Interviewer: The target is a bacterial glutamate uptake regulatory protein: MRKNGVILRQVALVDPKAVGLGETFFVAVRTSKHDDDWLTAFTEAVIAIPEILEVHRLTGDIDYLLKVQVGATAKFDRIYKNLISRISLYNVTSSLSMETIKSTTALKV

The starting antibody Fv, with its heavy chain (HC) and light chain (LC) each numbered sequentially, is: VH: QVQLVQSGAEVKKPGASVKLSCKASGYVSKNAYFHWVRQAPGQSLEWLGWILTSIRMTQYSQKFQDRVTITRDTSARTSYMELSSLRSGDTAVYFCARRELLDDYYVIQYWGKGTLVTVSS VL: DIQMTQSPDSLAVSLGERATINCKSSQSLLDDDDDEDYLAWYQQKPGQPPKVLIYWGSKRFSGVPDRFSASGSGTDFTLTISSLQAADVAVYYCHQDYTGPYTFGQGTKVEIK

Designer: All structures and changes in binding here are computed predictions, unconfirmed by measurement.

Interviewer: The first design puts threonine in place of HC Ile55 and leucine in place of LC Tyr98. What do the original residues touch?

Designer: Ile55 lies against target Phe76, Tyr80 and Val92 through Ser94, with a backbone hydrogen bond to Ser94. Tyr98 rests on target Ala72 and Ala74, bonding backbone to backbone with Ala74. The design scores far below the starting antibody, which remains the template. Its placement is uncertain, and neither mutation can be blamed individually.

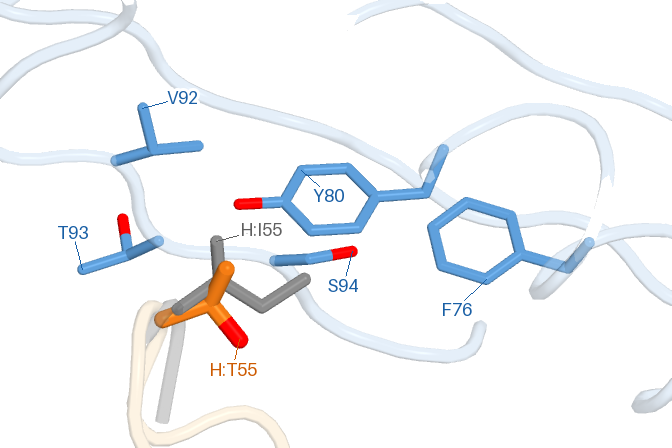
Threonine in place of HC Ile55, overlaid on the earlier pose near target Phe76, Tyr80 and Ser94, with the old side chain gray, the new one orange and target residues blue. Here and below, any dashes link polar atoms that lie close in one sampled model; some don't hold up in repeat predictions, and the text doesn't count them.

Interviewer: What about methionine in place of HC Leu101, glycine in place of HC Leu102 and asparagine in place of LC Gly100?

Designer: Leu101 contacts target Tyr80 and Lys81, Leu102 grazes target Lys81 and Ile84, and Gly100's backbone bonds to target Thr73. Predicted affinity decreases. No reliable arrangement emerges, so contacts cannot explain why.

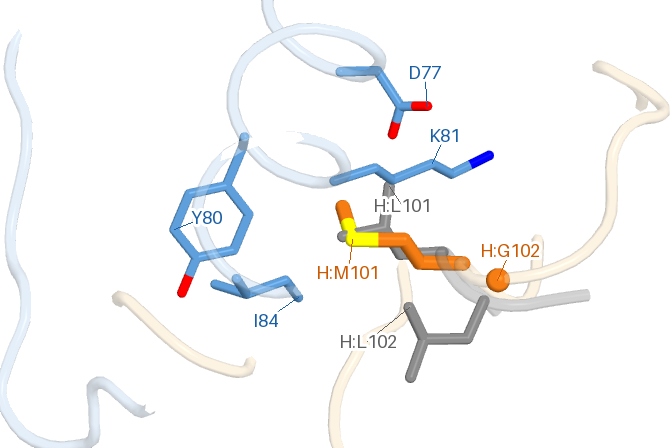
Methionine and glycine in place of HC Leu101 and Leu102, near target Tyr80, Lys81 and Ile84.

Interviewer: And tryptophan in place of LC Asp97?

Designer: The aspartate only brushes target Ala74. This mutation is predicted to be harmful, leaving the docking uncertain. Perhaps the bulky ring disturbs the LC CDR3 loop, whose next residues hold the target.

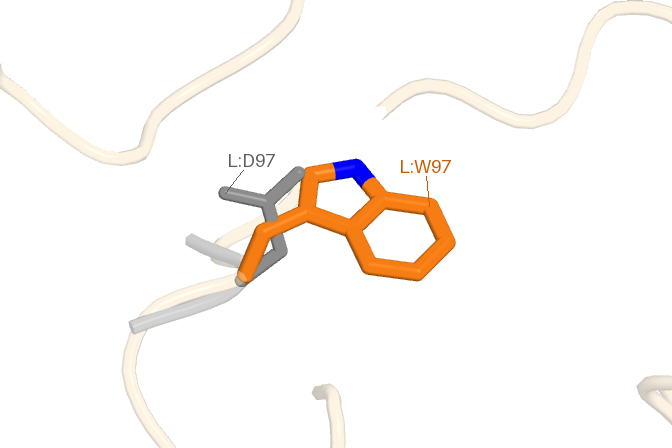
Tryptophan in place of LC Asp97, with no target residue close enough to draw.

Interviewer: How does asparagine in place of LC Lys59 fare?

Designer: This CDR2 lysine has no lasting contact with the target. The mutation is predicted to be harmless but no help, probably because asparagine also stays clear. The template is unchanged.

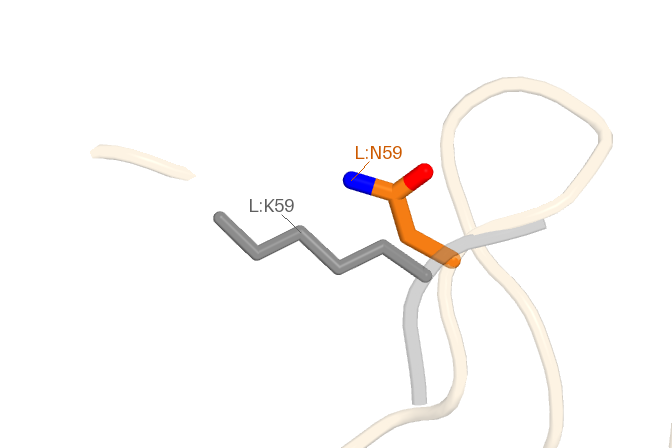
Asparagine in place of LC Lys59, with no target residue within drawing range.

Interviewer: Next come histidine in place of HC Tyr33, glutamate in place of HC Tyr105 and phenylalanine in place of LC Tyr102.

Designer: Tyr33 leans on target Asp77 and hydrogen bonds to it, Tyr105 has no regular partner, and Tyr102 meets target Thr73. The design comes out ahead in the prediction and becomes the template. His33 keeps the Asp77 bond, and Phe102 still meets Thr73. HC Leu101 now contacts Asp77, HC Tyr106 bonds to it, and LC Tyr98 adds a backbone bond to Thr73. The smaller histidine may let its neighbors settle closer, though no mutation is isolated.

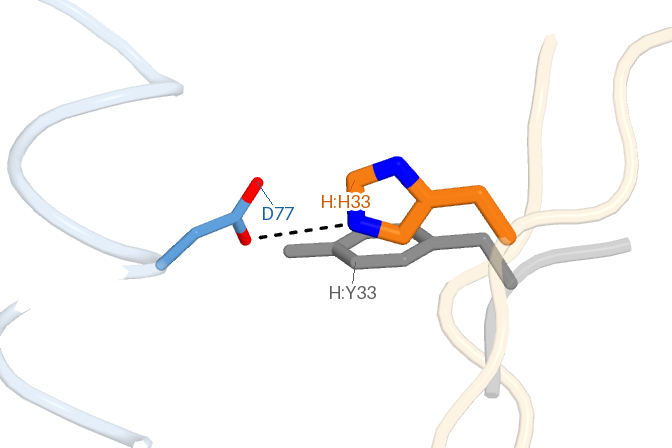
Histidine in place of HC Tyr33, beside target Asp77.

Interviewer: What happens with histidine in place of HC Leu52?

Designer: Leu52 now skims target Phe76 and Asp77. Predicted affinity hardly moves, so the template stays. Histidine lightly meets Asp77, and HC Arg56 gains backbone bonds to target Val92 and Ser94. However, HC Ile55 loses its Ser94 bond, and HC Asn31 and Ser54 lose theirs to target Tyr80. The changes seem to cancel.

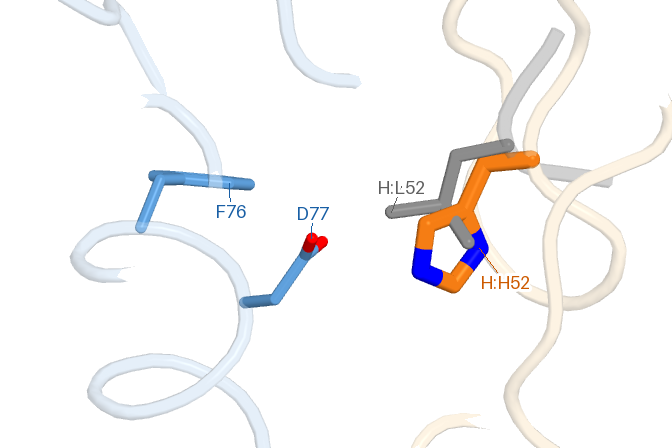
Histidine in place of HC Leu52, near target Phe76 and Asp77.

Interviewer: And glutamine in place of HC Leu101?

Designer: That CDR3 leucine lies along target Asp77, Tyr80 and Lys81, on a helix. The mutation is predicted to destabilize the complex. Glutamine adds a hydrogen bond to Asp77 but leaves Tyr80, which also loses its bonds from HC Asn31 and Ser54. Nonpolar contact with that ring appears worth more than the new polar bond.

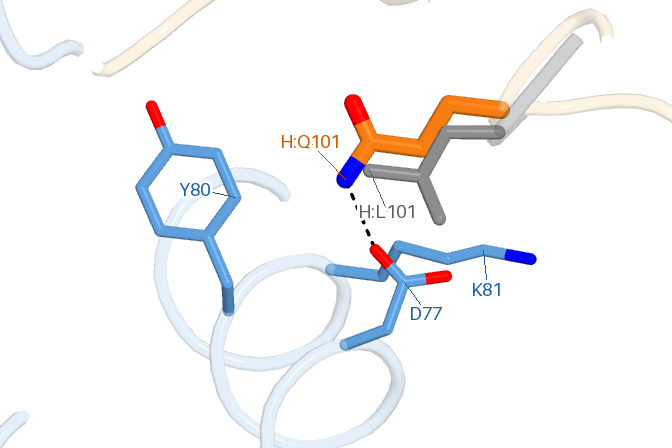
Glutamine in place of HC Leu101, with target Asp77, Tyr80 and Lys81.

Interviewer: Suppose tyrosine goes in place of HC Phe34, valine in place of HC Thr53 and tyrosine in place of LC Asp31.

Designer: Only Asp31 consistently reaches the target, forming salt bridges with its Lys75 and Arg78. The design scores level with the template and is set aside. Tyr31 lies against target Gly71, Ala72 and Lys75 and bonds to the Gly71 backbone. That contact may offset the loss of salt bridges here and at neighboring LC Asp32 and Asp33.

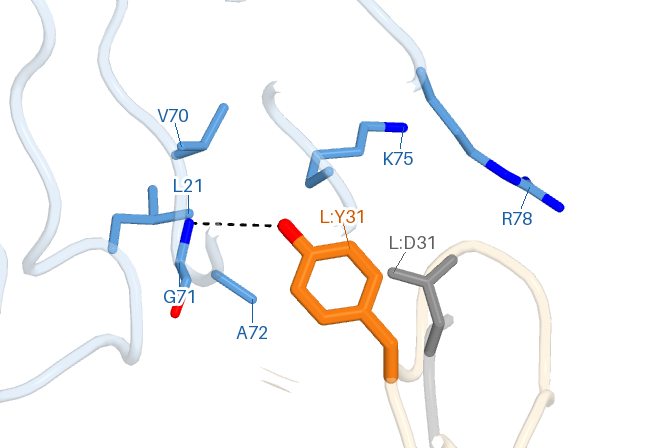
Tyrosine in place of LC Asp31, near target Gly71, Ala72, Lys75 and Arg78.

Interviewer: What does threonine in place of HC Ile55 do alone?

Designer: Ile55 still spans target Phe76, Tyr80 and the Val92 to Ser94 strand. Predicted affinity increases, and this becomes the template. Threonine gives up Phe76 but keeps the rest and adds another hydrogen bond to Ser94, while HC Met57 reaches target Leu96. Threonine is branched like isoleucine but carries a hydroxyl, which likely suits this partly polar strand.

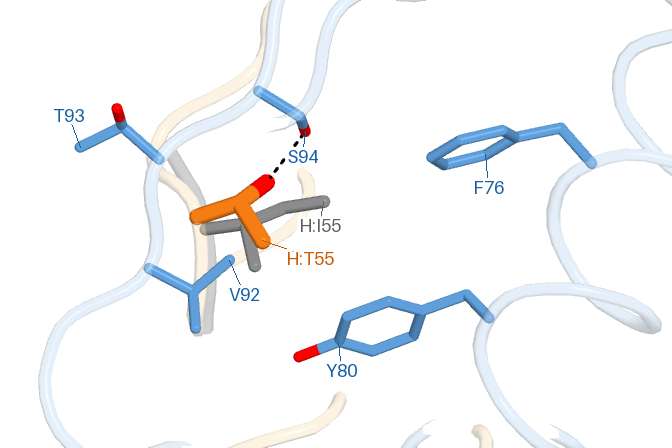
Threonine in place of HC Ile55, with target Phe76, Tyr80, Val92, Thr93 and Ser94.

Interviewer: And leucine in place of LC Tyr98 alone?

Designer: Tyr98 covers target Ala72 and Ala74, with backbone bonds to target Thr73 and Ala74. The mutation is predicted to be very harmful, and no dependable binding mode appears. Leucine has the same backbone, so the tyrosine side chain probably helps position those bonds. This mutation likely also explains the first design's result.

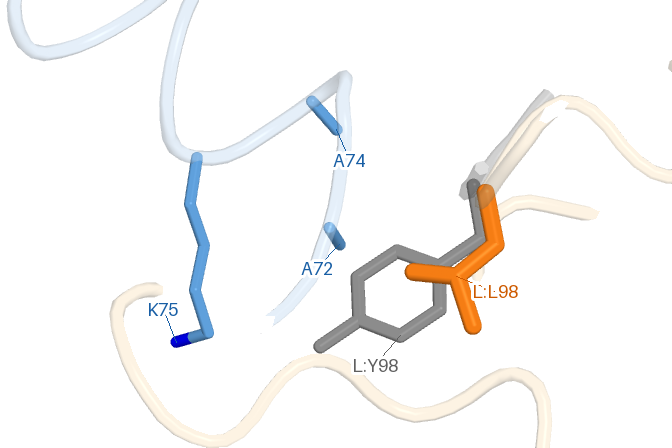
Leucine in place of LC Tyr98, overlaid on the earlier pose near target Ala72, Ala74 and Lys75.

Interviewer: How about isoleucine in place of HC Leu52, glutamate in place of LC Asp97 and tyrosine in place of LC Phe102?

Designer: Leu52 grazes target Phe76 and Ser94, Asp97 grazes target Ala74, and Phe102 sits against target Thr73. The design comes out far behind in the prediction. The mutations are chemically conservative, but the complex is too uncertain to reveal a cause.

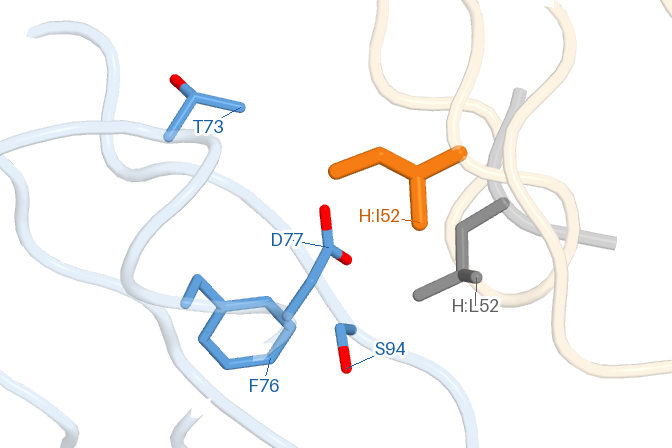
Isoleucine in place of HC Leu52, near target Thr73, Phe76, Asp77 and Ser94.

Interviewer: Then proline in place of HC Ser54, with phenylalanine in place of LC Gly100?

Designer: Ser54 hydrogen bonds to target Tyr80, and Gly100's backbone to target Thr73. Predicted affinity decreases sharply. Phe100 keeps its bond and reaches target Phe25, but Pro54, lacking a hydroxyl, loses Tyr80 and meets target Tyr90. HC Thr55 loses its backbone bond to target Ser94, and HC Trp50 leaves Thr73. Proline may distort HC CDR2, or phenylalanine may crowd it.

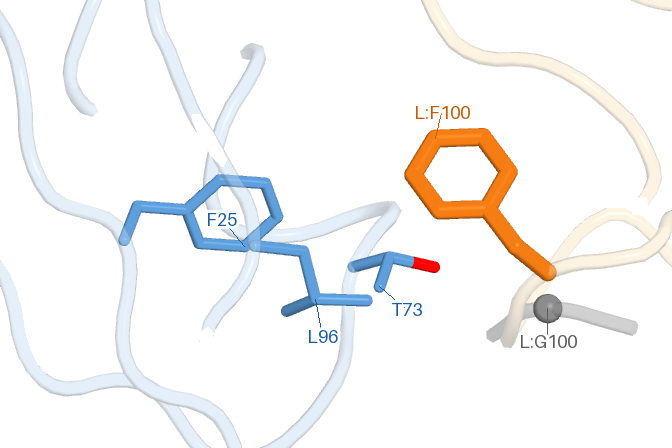
Phenylalanine in place of LC Gly100, with target Phe25, Thr73 and Leu96.

Interviewer: What about serine in place of HC Asp103, histidine in place of HC Tyr106 and serine in place of LC Gly100?

Designer: Asp103 has a backbone bond to target Lys81, and Gly100 one to target Thr73. Tyr106 lies against target Ala74 and Asp77, bonding to the latter. The design scores far below the template. Ser100 keeps its bond, but Ser103 loses contact and His106 merely brushes Lys81. A weaker HC CDR3 hold on the helix is a plausible cause, despite a salt bridge gained between HC Arg99 and Asp77.

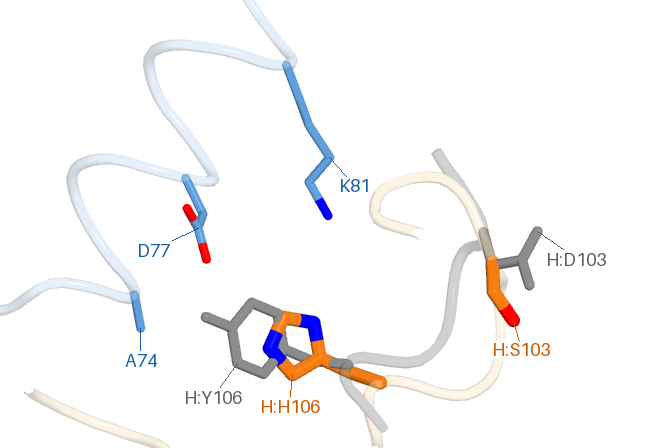
Histidine in place of HC Tyr106 and serine in place of HC Asp103, near target Ala74, Asp77 and Lys81.

Interviewer: Consider proline in place of HC Asn31, phenylalanine in place of HC Leu101 and histidine in place of LC Asp32.

Designer: Asn31 bonds to target Tyr80, Leu101 spans target Asp77, Tyr80 and Lys81, and Asp32 pairs with target Lys75. Together the mutations are predicted to destabilize the complex greatly. The antibody shifts, with Pro31 meeting target Ile84, Phe101 keeping only Asp77, and His32 losing the salt bridge. Releasing Tyr80 may again be costly, although any of the mutations could contribute.

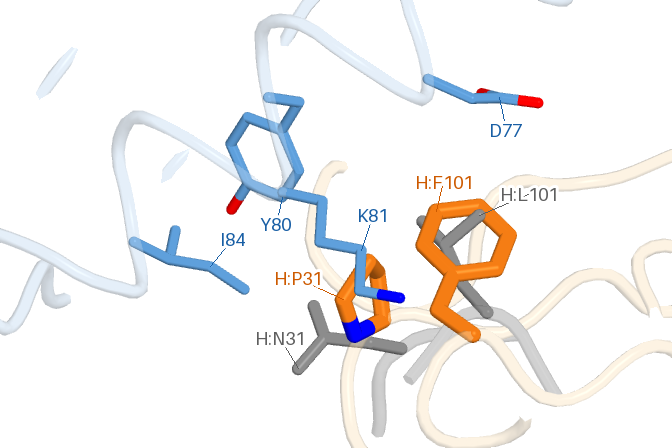
Phenylalanine in place of HC Leu101 and proline in place of HC Asn31, near target Asp77, Tyr80, Lys81 and Ile84.

Interviewer: And threonine in place of HC Ser54, serine in place of LC Asp32 and phenylalanine in place of LC Tyr98?

Designer: Ser54 bonds to target Tyr80, Asp32 pairs with target Lys75, and Tyr98 holds target Ala72 through Ala74. Predicted affinity decreases steeply, with no trustworthy placement. The mutations add a methyl, remove a charge and remove a hydroxyl, and their effects cannot be separated.

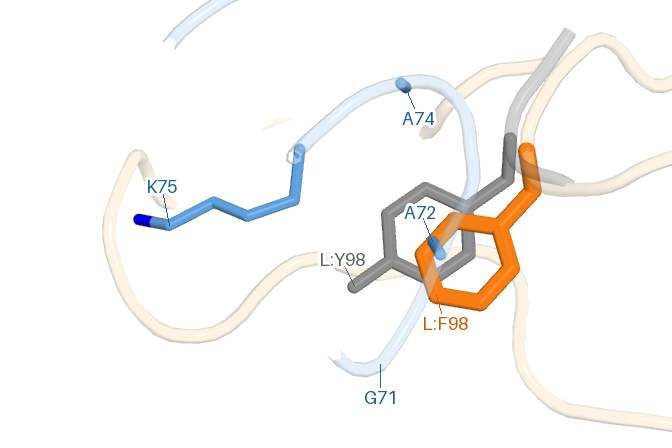
Phenylalanine in place of LC Tyr98, near target Gly71, Ala72, Ala74 and Lys75.

Interviewer: What comes of threonine in place of HC Val28 and leucine in place of LC Asp31?

Designer: Val28 makes no persistent contact, while Asp31 forms salt bridges with target Lys75 and Arg78. The design scores above the template and replaces it. Leu31 nestles against target Ala74 and Lys75, though LC Tyr98's side chain leaves Ala74. LC Asp32 and Asp35 pair with Lys75 and Arg78, so this acidic loop can probably trade one charge for nonpolar contact. Thr28 stays off the target, but an indirect contribution remains possible.

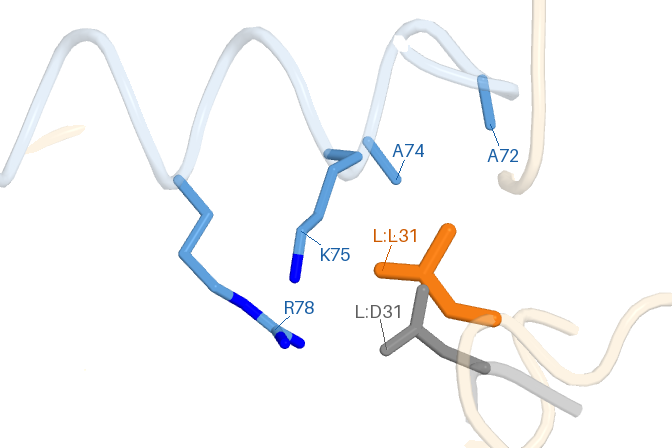
Leucine in place of LC Asp31, with target Ala72, Ala74, Lys75 and Arg78.

Interviewer: Which design is best overall?

Designer: That last one, which scores far above the start and has a confidently predicted interface. It carries HC Thr28, His33, Thr55 and Glu105, with LC Leu31 and Phe102: VH: QVQLVQSGAEVKKPGASVKLSCKASGYTSKNAHFHWVRQAPGQSLEWLGWILTSTRMTQYSQKFQDRVTITRDTSARTSYMELSSLRSGDTAVYFCARRELLDDEYVIQYWGKGTLVTVSS VL: DIQMTQSPDSLAVSLGERATINCKSSQSLLLDDDDEDYLAWYQQKPGQPPKVLIYWGSKRFSGVPDRFSASGSGTDFTLTISSLQAADVAVYYCHQDYTGPFTFGQGTKVEIK

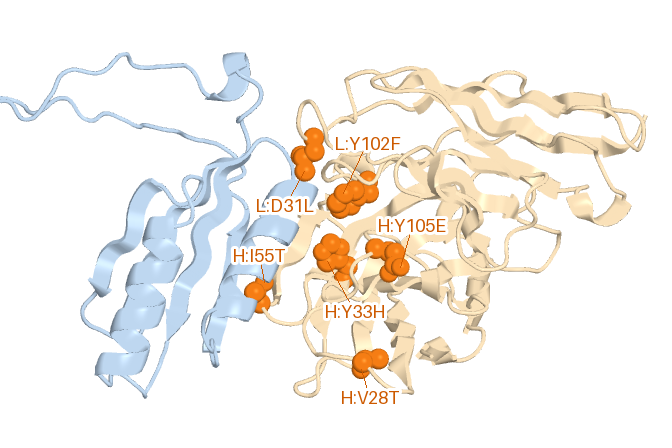
The final complex, with the target pale blue, the binder pale orange and side chains that differ from the start as orange spheres.

Interviewer: What does this target want from a binder?

Designer: Along the target helix, the predictions favor hydrogen bonds to Asp77 from HC His33 and Tyr106, and to Tyr80 from HC Asn31 and Ser54, with nonpolar HC Leu101 lying against both. On the target strand, they favor a small hydroxyl-bearing threonine at HC 55 for Ser94, with hydrophobic HC Met57 reaching Phe25, Phe76 and Leu96. Around target Ala72 through Ala74, they favor LC Tyr98, Thr99 and Gly100 and their hydrogen bonds. Target Lys75 and Arg78 suit acidic LC CDR1 partners, with room for leucine at LC 31.

The predictions argue directly against leucine at LC 98, tryptophan at LC 97 and glutamine at HC 101. Replacing HC Asn31, HC Ser54, HC Tyr106, LC Asp32 or LC Gly100 also looks risky, though that evidence comes only from combined mutations.